The surface this binder covers is mostly one face of a helix, where small and nonpolar side chains lie between polar ones, along with the end of a neighbouring helix and the loop that follows it. The target is 2-amino-4-hydroxy-6-hydroxymethyldihydropteridine pyrophosphokinase, a folate biosynthesis enzyme from Gammaproteobacteria, and the design is a 76-residue minibinder. All structures and binding effects here are model predictions, and experiments might show something different.

Target sequence: MQAFIGLGSNLDQPAQRLISALCALQRMPGLQLLHHSRLYRSAPIGPQDQPDYVNAVALVRFAGAAHDLLHTLQALELAGGRQRLRHWGERTLDLDILLIDDQCINTPDLQVPHPQMVNRAFVLQPLLEISPHALLPDGTPLGSFLEQVREQRLSPLEELDCDALIE

Starting binder: QREEERDRRFEELAERLIRELEEEGIEEAARYVRRMLEEWKRGEISREVLFFILELFAEALGDRELEEALEELPRQ

Modelled complex:
Amino acid sequence: MQAFIGLGSNLDQPAQRLISALCALQRMPGLQLLHHSRLYRSAPIGPQDQPDYVNAVALVRFAGAAHDLLHTLQALELAGGRQRLRHWGERTLDLDILLIDDQCINTPDLQVPHPQMVNRAFVLQPLLEISPHALLPDGTPLGSFLEQVREQRLSPLEELDCDALIE
Amino acid sequence: QREEERDRRFEELAERLIRELEEEGIEEAARYVRRMLEEWKRGEISREVLFFILELFAEALGDRELEEALEELPRQ
Repeated sequence: MQAFIGLGSNLDQPAQRLISALCALQRMPGLQLLHHSRLYRSAPIGPQDQPDYVNAVALVRFAGAAHDLLHTLQALELAGGRQRLRHWGERTLDLDILLIDDQCINTPDLQVPHPQMVNRAFVLQPLLEISPHALLPDGTPLGSFLEQVREQRLSPLEELDCDALIE
Repeated sequence: QREEERDRRFEELAERLIRELEEEGIEEAARYVRRMLEEWKRGEISREVLFFILELFAEALGDRELEEALEELPRQ
């Protein structure tokens, strides 16, 4: 199956955390990273004393079930929230399943399409960067939602290569 | 029979990881790994997926001994 994965972080060195997450995705068994967007910086919604977020979207092919994908992403989130920074328990990485092919999934632990994706420029813009003709399962073009999020500011960051981090 | 022995060793390493996470005070991760271990025992997630999860946390804790023990087991 093919899936779009949303990535986000707003803690120390969030861009580097997203790149590490992309590298980790390439190592997942039964997963192939097909494409990823640039990184985007966005201002936090709500309290202005929060750090800016860095977001990206990845397109993957995964040989397992949707539930297996969910569990491996949850593990990456928890392992990435690490004691190396002396802040265990603080979530430093968000990984979301946005779309899985044309499937609709609505279980207590998984909702596909992600229920907020059409309301978030930091999802729509990077997703449409790598898949300009992407559709919701009902056939609605995701590009049709860009107007309703146009006031959410995004700034692209320089492209970073996952291989450059491995060196 | 060899499969049963491998599964028992795999479960032992998972339980060791869970205890280590609990001792470090990382309760959310410990509960998560225990839930994944129980799902694997019920056949609800694959050995390969649980193996990847155990490796992630072993690396994260810097537990070289656990990393090496996991490497000696088949992933499938």

The binder lays its second and third helices against the target stretch from Asp68 to Arg82, and also reaches target Arg27, Met28 and Pro29. Each step is made on the incumbent, the best design so far, and compared with it.

We begin with p.Leu56Ala, in the binder's third helix, where the leucine rests against target Ala75 and Leu76. The variant shows a large loss in predicted affinity, and the model can no longer place the binder reliably. Alanine is probably too short to fill the space over this nonpolar patch.

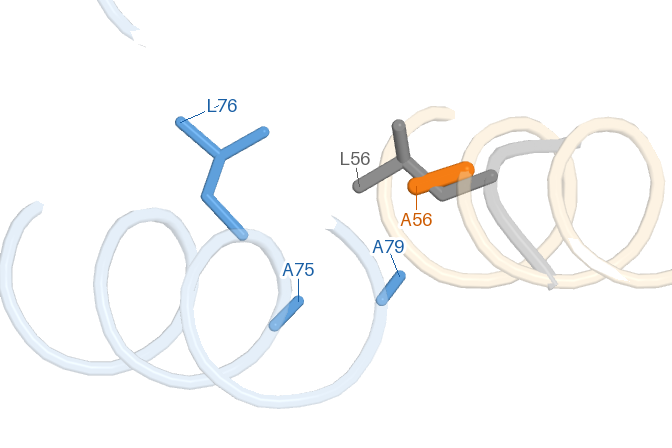
The p.Leu56Ala swap by target Ala75, Leu76 and Ala79, with the old side chain gray, the new one orange and target residues blue. The close-ups each come from a single predicted structure, whose polar contacts are dashed; a bond that most other predictions lack is treated as absent in the text.

Next is p.Met36Tyr, in the second helix, replacing a methionine that lies against target His71. The computed verdict is an impaired binder. The tyrosine only grazes target His71 and Thr72, and the binder shifts: its Arg35 takes over from Glu39 in hydrogen bonding to His71, and its Ile53 and Leu56 leave target Ala75. A rigid ring seems to fit poorly where a flexible chain sat.

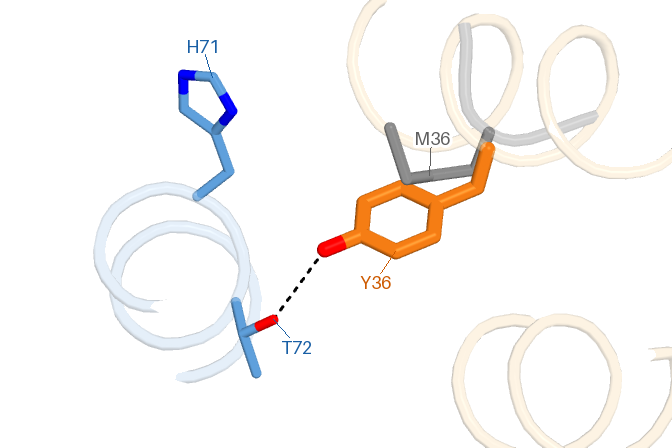
The p.Met36Tyr swap near target His71 and Thr72, with the old binder laid onto the new pose.

The swap p.Glu28Ile replaces a second-helix glutamate that leans on target Leu78. Placed in the incumbent, it leaves predicted binding about where it was. Isoleucine hardly reaches Leu78, so the extra hydrophobicity probably goes unused, and small contact changes elsewhere bring no net benefit.

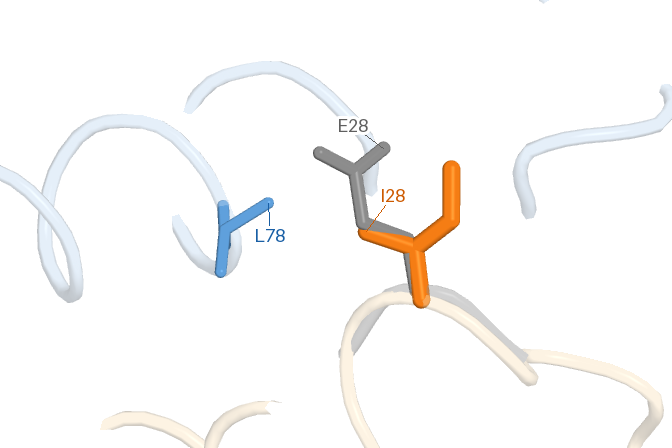
The p.Glu28Ile swap beside target Leu78.

With p.Ile26Met we move to a binder loop residue that has no lasting contact with the target. The change is modelled as neutral for binding. Methionine reaches target Trp88 and binder Glu28 pairs with target Arg91, while the backbone hydrogen bond from binder Ala60 to target Arg82 goes. These peripheral exchanges may simply cancel.

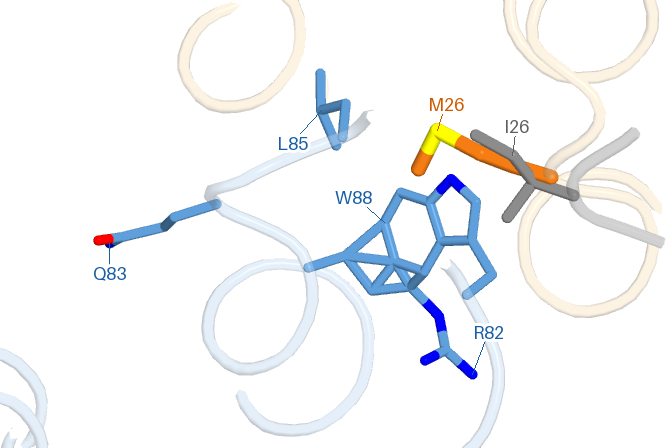
The p.Ile26Met swap near target Arg82, Gln83, Leu85 and Trp88.

Early in the third helix, p.Glu48Ser shortens a glutamate that sits against target Pro29. In silico, this should raise affinity, and the variant becomes the incumbent. Serine just brushes target Met28; binder Ile45 gains target His71, while binder Phe57 loses target Ala75. The contacts offer no clear explanation, though removing a charge from beside a nonpolar loop may help.

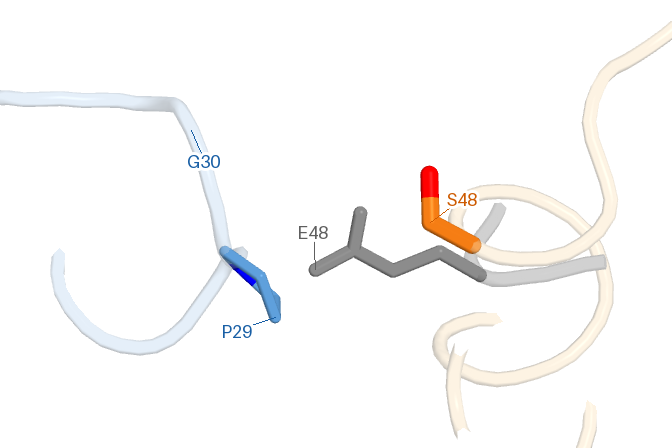
The p.Glu48Ser swap beside target Pro29 and Gly30.

Then comes p.Ile53Phe, at a third-helix position facing target Ala75. The prediction is a loss in affinity. The ring reaches target Met28, Thr72, Ala75 and Leu76, but the binder moves, giving up the hydrogen bond from its Glu39 to target His71 and the contact of its Val49 with target Asp68. I suspect the ring is too bulky, and makes its contacts by displacing its neighbours.

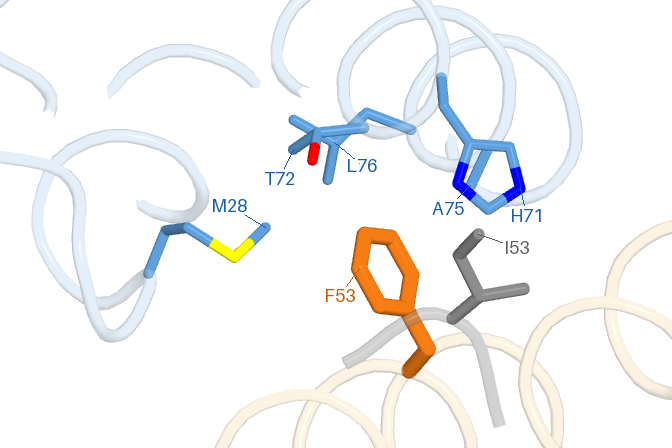
The p.Ile53Phe swap among target Met28, His71, Thr72, Ala75 and Leu76.

In the second helix, p.Tyr32Phe removes a hydroxyl from a residue that hydrogen bonds to the backbone of target His71 and covers Gln74, Ala75 and Leu78. The modelled verdict is an improved binder, and the swap is kept. The ring holds its nonpolar contacts without the hydrogen bond, and binder Phe52 gains target Leu76. That bond may not have repaid the cost of stripping water from the hydroxyl.

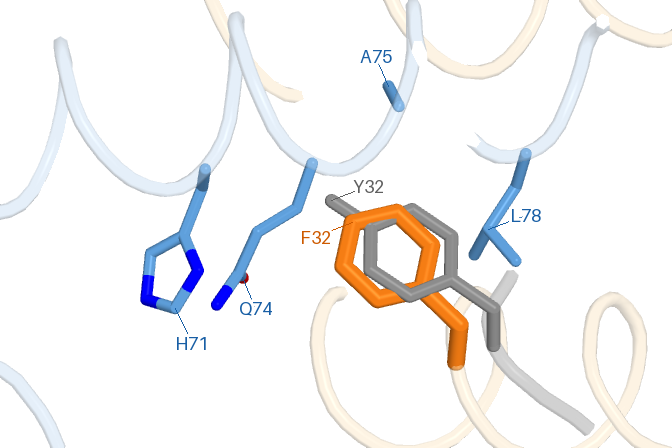
The p.Tyr32Phe swap against target His71, Gln74, Ala75 and Leu78.

The swap p.Ser46Ala falls in the loop before the third helix, where the serine makes a backbone hydrogen bond with target Asp68. It shifts predicted binding favorably and joins the incumbent. Alanine is only in glancing contact with Asp68, while binder Phe57 regains target Ala75. The benefit may come from how the helix settles, since the local contacts do not account for it.

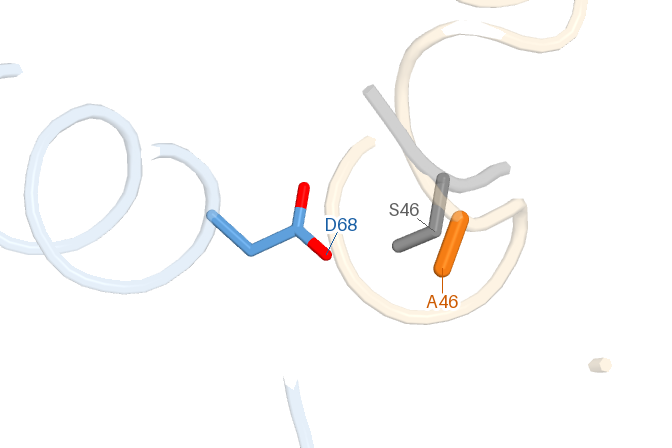
The p.Ser46Ala swap beside target Asp68.

With p.Leu56Ile we return to the binder leucine that now spans target Ala75, Leu76 and Ala79. This is a neutral change for computed binding, so leucine stays. Isoleucine keeps Ala75 and Leu76 but lets go of Ala79, and binder Phe52 picks up target Pro29. Taken with the alanine result, this suggests that nonpolar volume matters here more than branching.

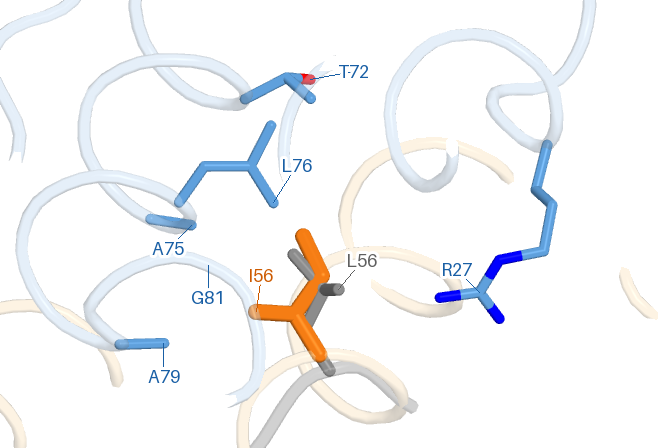
The p.Leu56Ile swap with target Arg27, Thr72, Ala75, Leu76, Ala79 and Gly81.

Further along that helix, p.Ala60Met lengthens a residue that at this point has no persistent target contact. The model says affinity should be essentially unaltered. Methionine extends to target Ala79 and Trp88, but a flexible chain at the rim may pay in lost freedom for what little it buries.

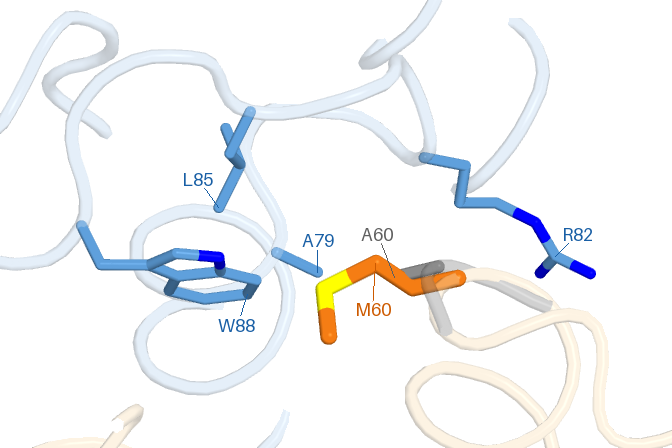
The p.Ala60Met swap near target Ala79, Arg82, Leu85 and Trp88.

The next step combines p.Ile26Glu + p.Ile45Lys + p.Val49Ile + p.Leu56Ile. In the incumbent, Ile26 touches target Trp88, Ile45 skims target Asp68 and His71, Val49 meets target Met28 and Asp68, and Leu56 covers target Ala75, Leu76 and Ala79. The variant shows a gain in predicted affinity, and all four swaps are carried forward.

Binder Lys45 forms a salt bridge with target Asp68 and a hydrogen bond to His71, while binder Glu39 loses its own bond to that histidine. On the binder, Glu26 lightly touches target Arg82, Ile49 keeps Asp68 alone, Ile56 keeps Ala75 and Leu76, and Ser48 and Phe52 both gain Pro29. The new charge pair is an attractive explanation, and p.Leu56Ile was neutral by itself, but no single swap can be given the credit.

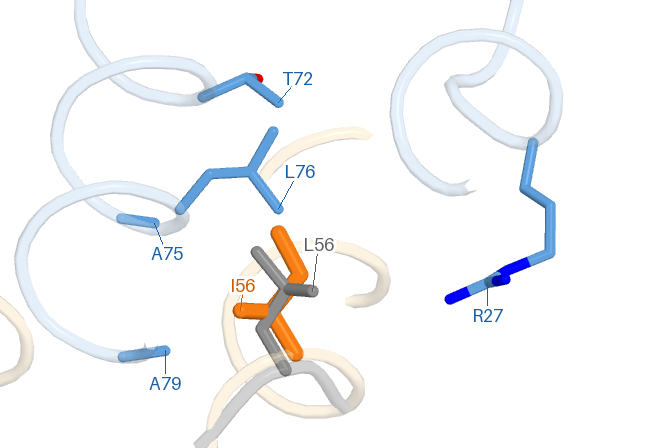
The p.Leu56Ile swap from this combination, with target Arg27, Thr72, Ala75, Leu76 and Ala79.

At the far end of the third helix, p.Leu61Met alters a residue that makes no regular contact with the target. The predicted verdict is a severely impaired binder. Methionine makes no regular contact either, yet the binder adopts a different pose. The contacts leave this unexplained; perhaps the leucine supports the binder's own fold.

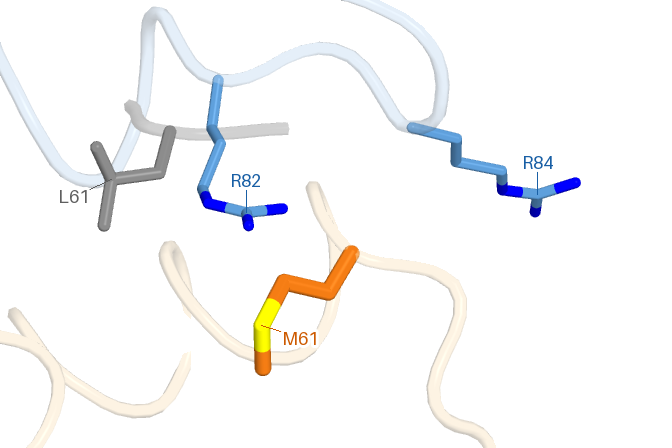
The p.Leu61Met swap near target Arg82 and Arg84, with the old binder laid onto the new pose.

The swap p.Met36Gly removes the second-helix side chain that lies against target His71. It shifts modelled binding unfavorably. Glycine loses that contact, and binder Ile53 also comes away from His71. Glycine tends to weaken a helix too, but with tyrosine also faring worse, the simplest reading is that methionine's size and flexibility suit this space.

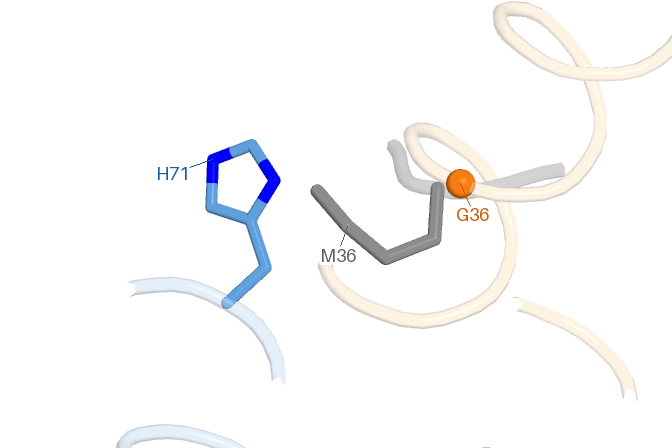
The p.Met36Gly swap opposite target His71.

One turn along, p.Glu39Tyr replaces a glutamate that by now only brushes target His71. For predicted binding, the change is neutral. The tyrosine settles against the histidine, as does binder Lys45, but with that ring already well attended, further cover apparently adds little.

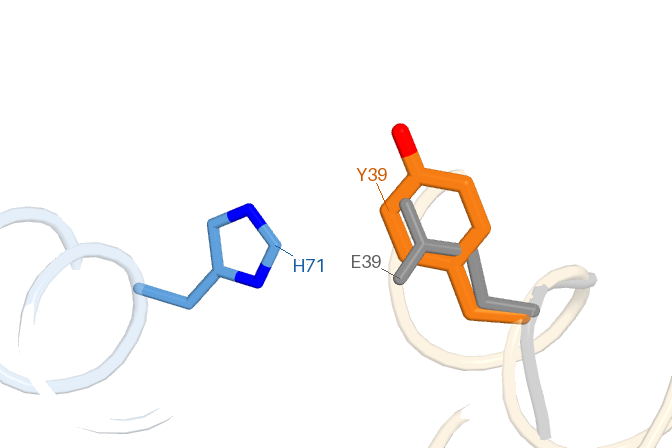
The p.Glu39Tyr swap beside target His71.

With p.Phe57Arg, a charge replaces the third-helix ring that covers target Ala75, Leu78 and Ala79. In silico, this should lower affinity sharply, and no trustworthy placement of the binder emerges. The likely reason is that those side chains offer a broad nonpolar seat and nothing to pair with a guanidinium group.

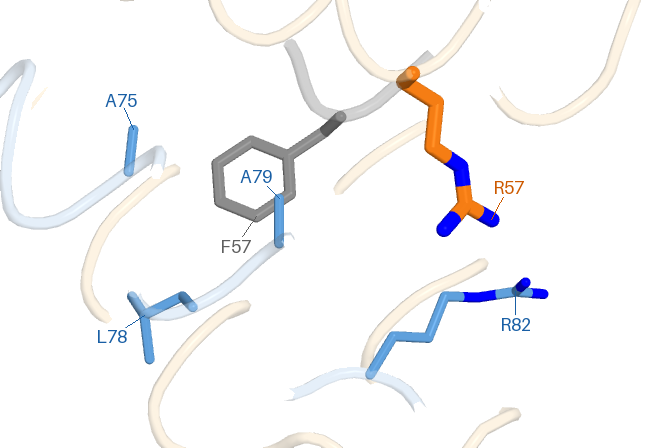
The p.Phe57Arg swap near target Ala75, Leu78, Ala79 and Arg82, with the variant laid onto the earlier design's pose.

Another combination is p.Glu26Tyr + p.Phe32Leu + p.Met36Ile + p.Glu39Val. Beforehand, binder Glu26 skims target Arg82, Phe32 covers target His71, Gln74, Ala75 and Leu78, and Met36 and, faintly, Glu39 touch target His71. The result is a large loss in computed affinity.

Binder Tyr26 still skims Arg82 and Ile36 still meets His71, but Leu32 falls short of Leu78 and Val39 is out of contact. Binder Lys45 loses both its polar links, and the salt bridge from binder Glu59 to target Arg27 breaks. Reshaping the second helix's face may loosen the whole interface, though the blame cannot be assigned to one swap.

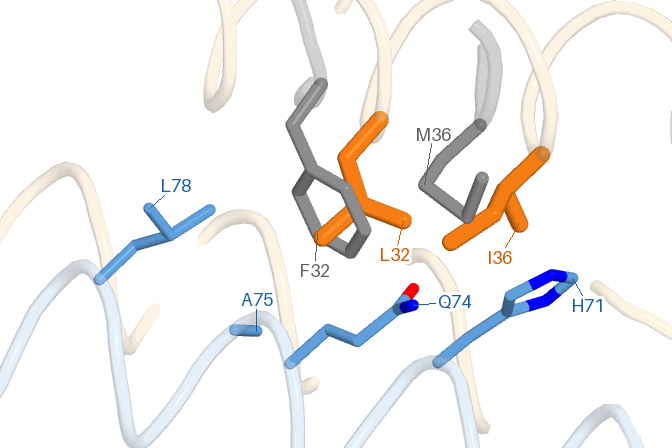
The p.Phe32Leu and p.Met36Ile swaps with target His71, Gln74, Ala75 and Leu78.

We also revisit p.Ala60Met, now that the binder's alanine rests on target Ala79. The predicted verdict is an equivalent binder, so alanine remains. Methionine keeps Ala79 and adds target Arg82, again suggesting that extra reach at this rim is worth little.

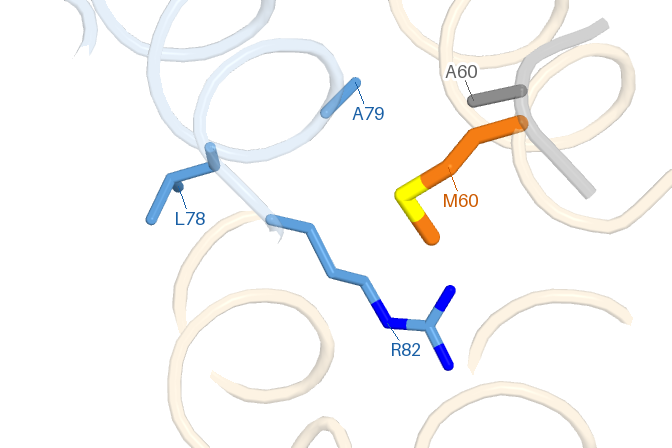
The p.Ala60Met swap near target Leu78, Ala79 and Arg82.

The best design overall is therefore p.Ile26Glu + p.Tyr32Phe + p.Ile45Lys + p.Ser46Ala + p.Glu48Ser + p.Val49Ile + p.Leu56Ile. It is predicted to bind far better than the starting design, and its interface is modelled with confidence.

Final binder: QREEERDRRFEELAERLIRELEEEGEEEAARFVRRMLEEWKRGEKARSILFFILEIFAEALGDRELEEALEELPRQ

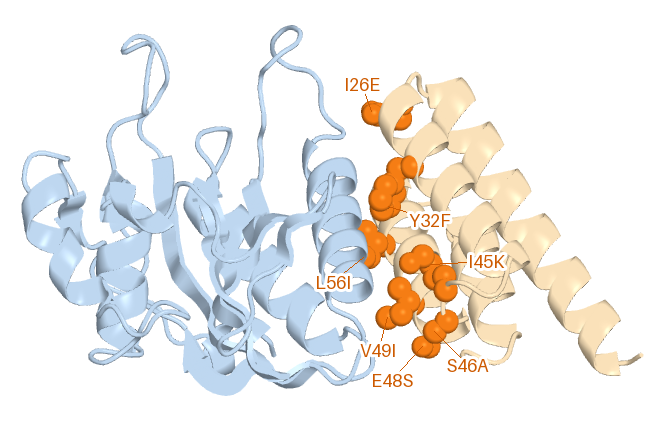
The whole final complex, with the target pale blue, the binder pale orange and the side chains that differ from the start as orange spheres.

What the predictions favor against this target is a closely fitted nonpolar cover for its Ala75, Leu76, Leu78 and Ala79. On the binder, that means phenylalanine at 32 and 57, leucine or isoleucine at 56, and isoleucine rather than a ring at 53. Flexible Met36 suits target His71, and binder Phe52, never varied, spans the gap from target Thr72 to Met28 and Pro29.

Around that core, the favored design has small residues at binder positions 46 and 48 and complementary charges at either end: binder Lys45 against target Asp68, and binder Glu59 against target Arg27, although neither pair was tested alone. The predictions argue against a charge at binder position 57, a tiny side chain at 56, glycine or tyrosine at 36, and methionine for Leu61, even though that residue lies off the interface. Added hydrophobic surface at the rim, at binder positions 26, 28, 39 or 60, brings no predicted gain.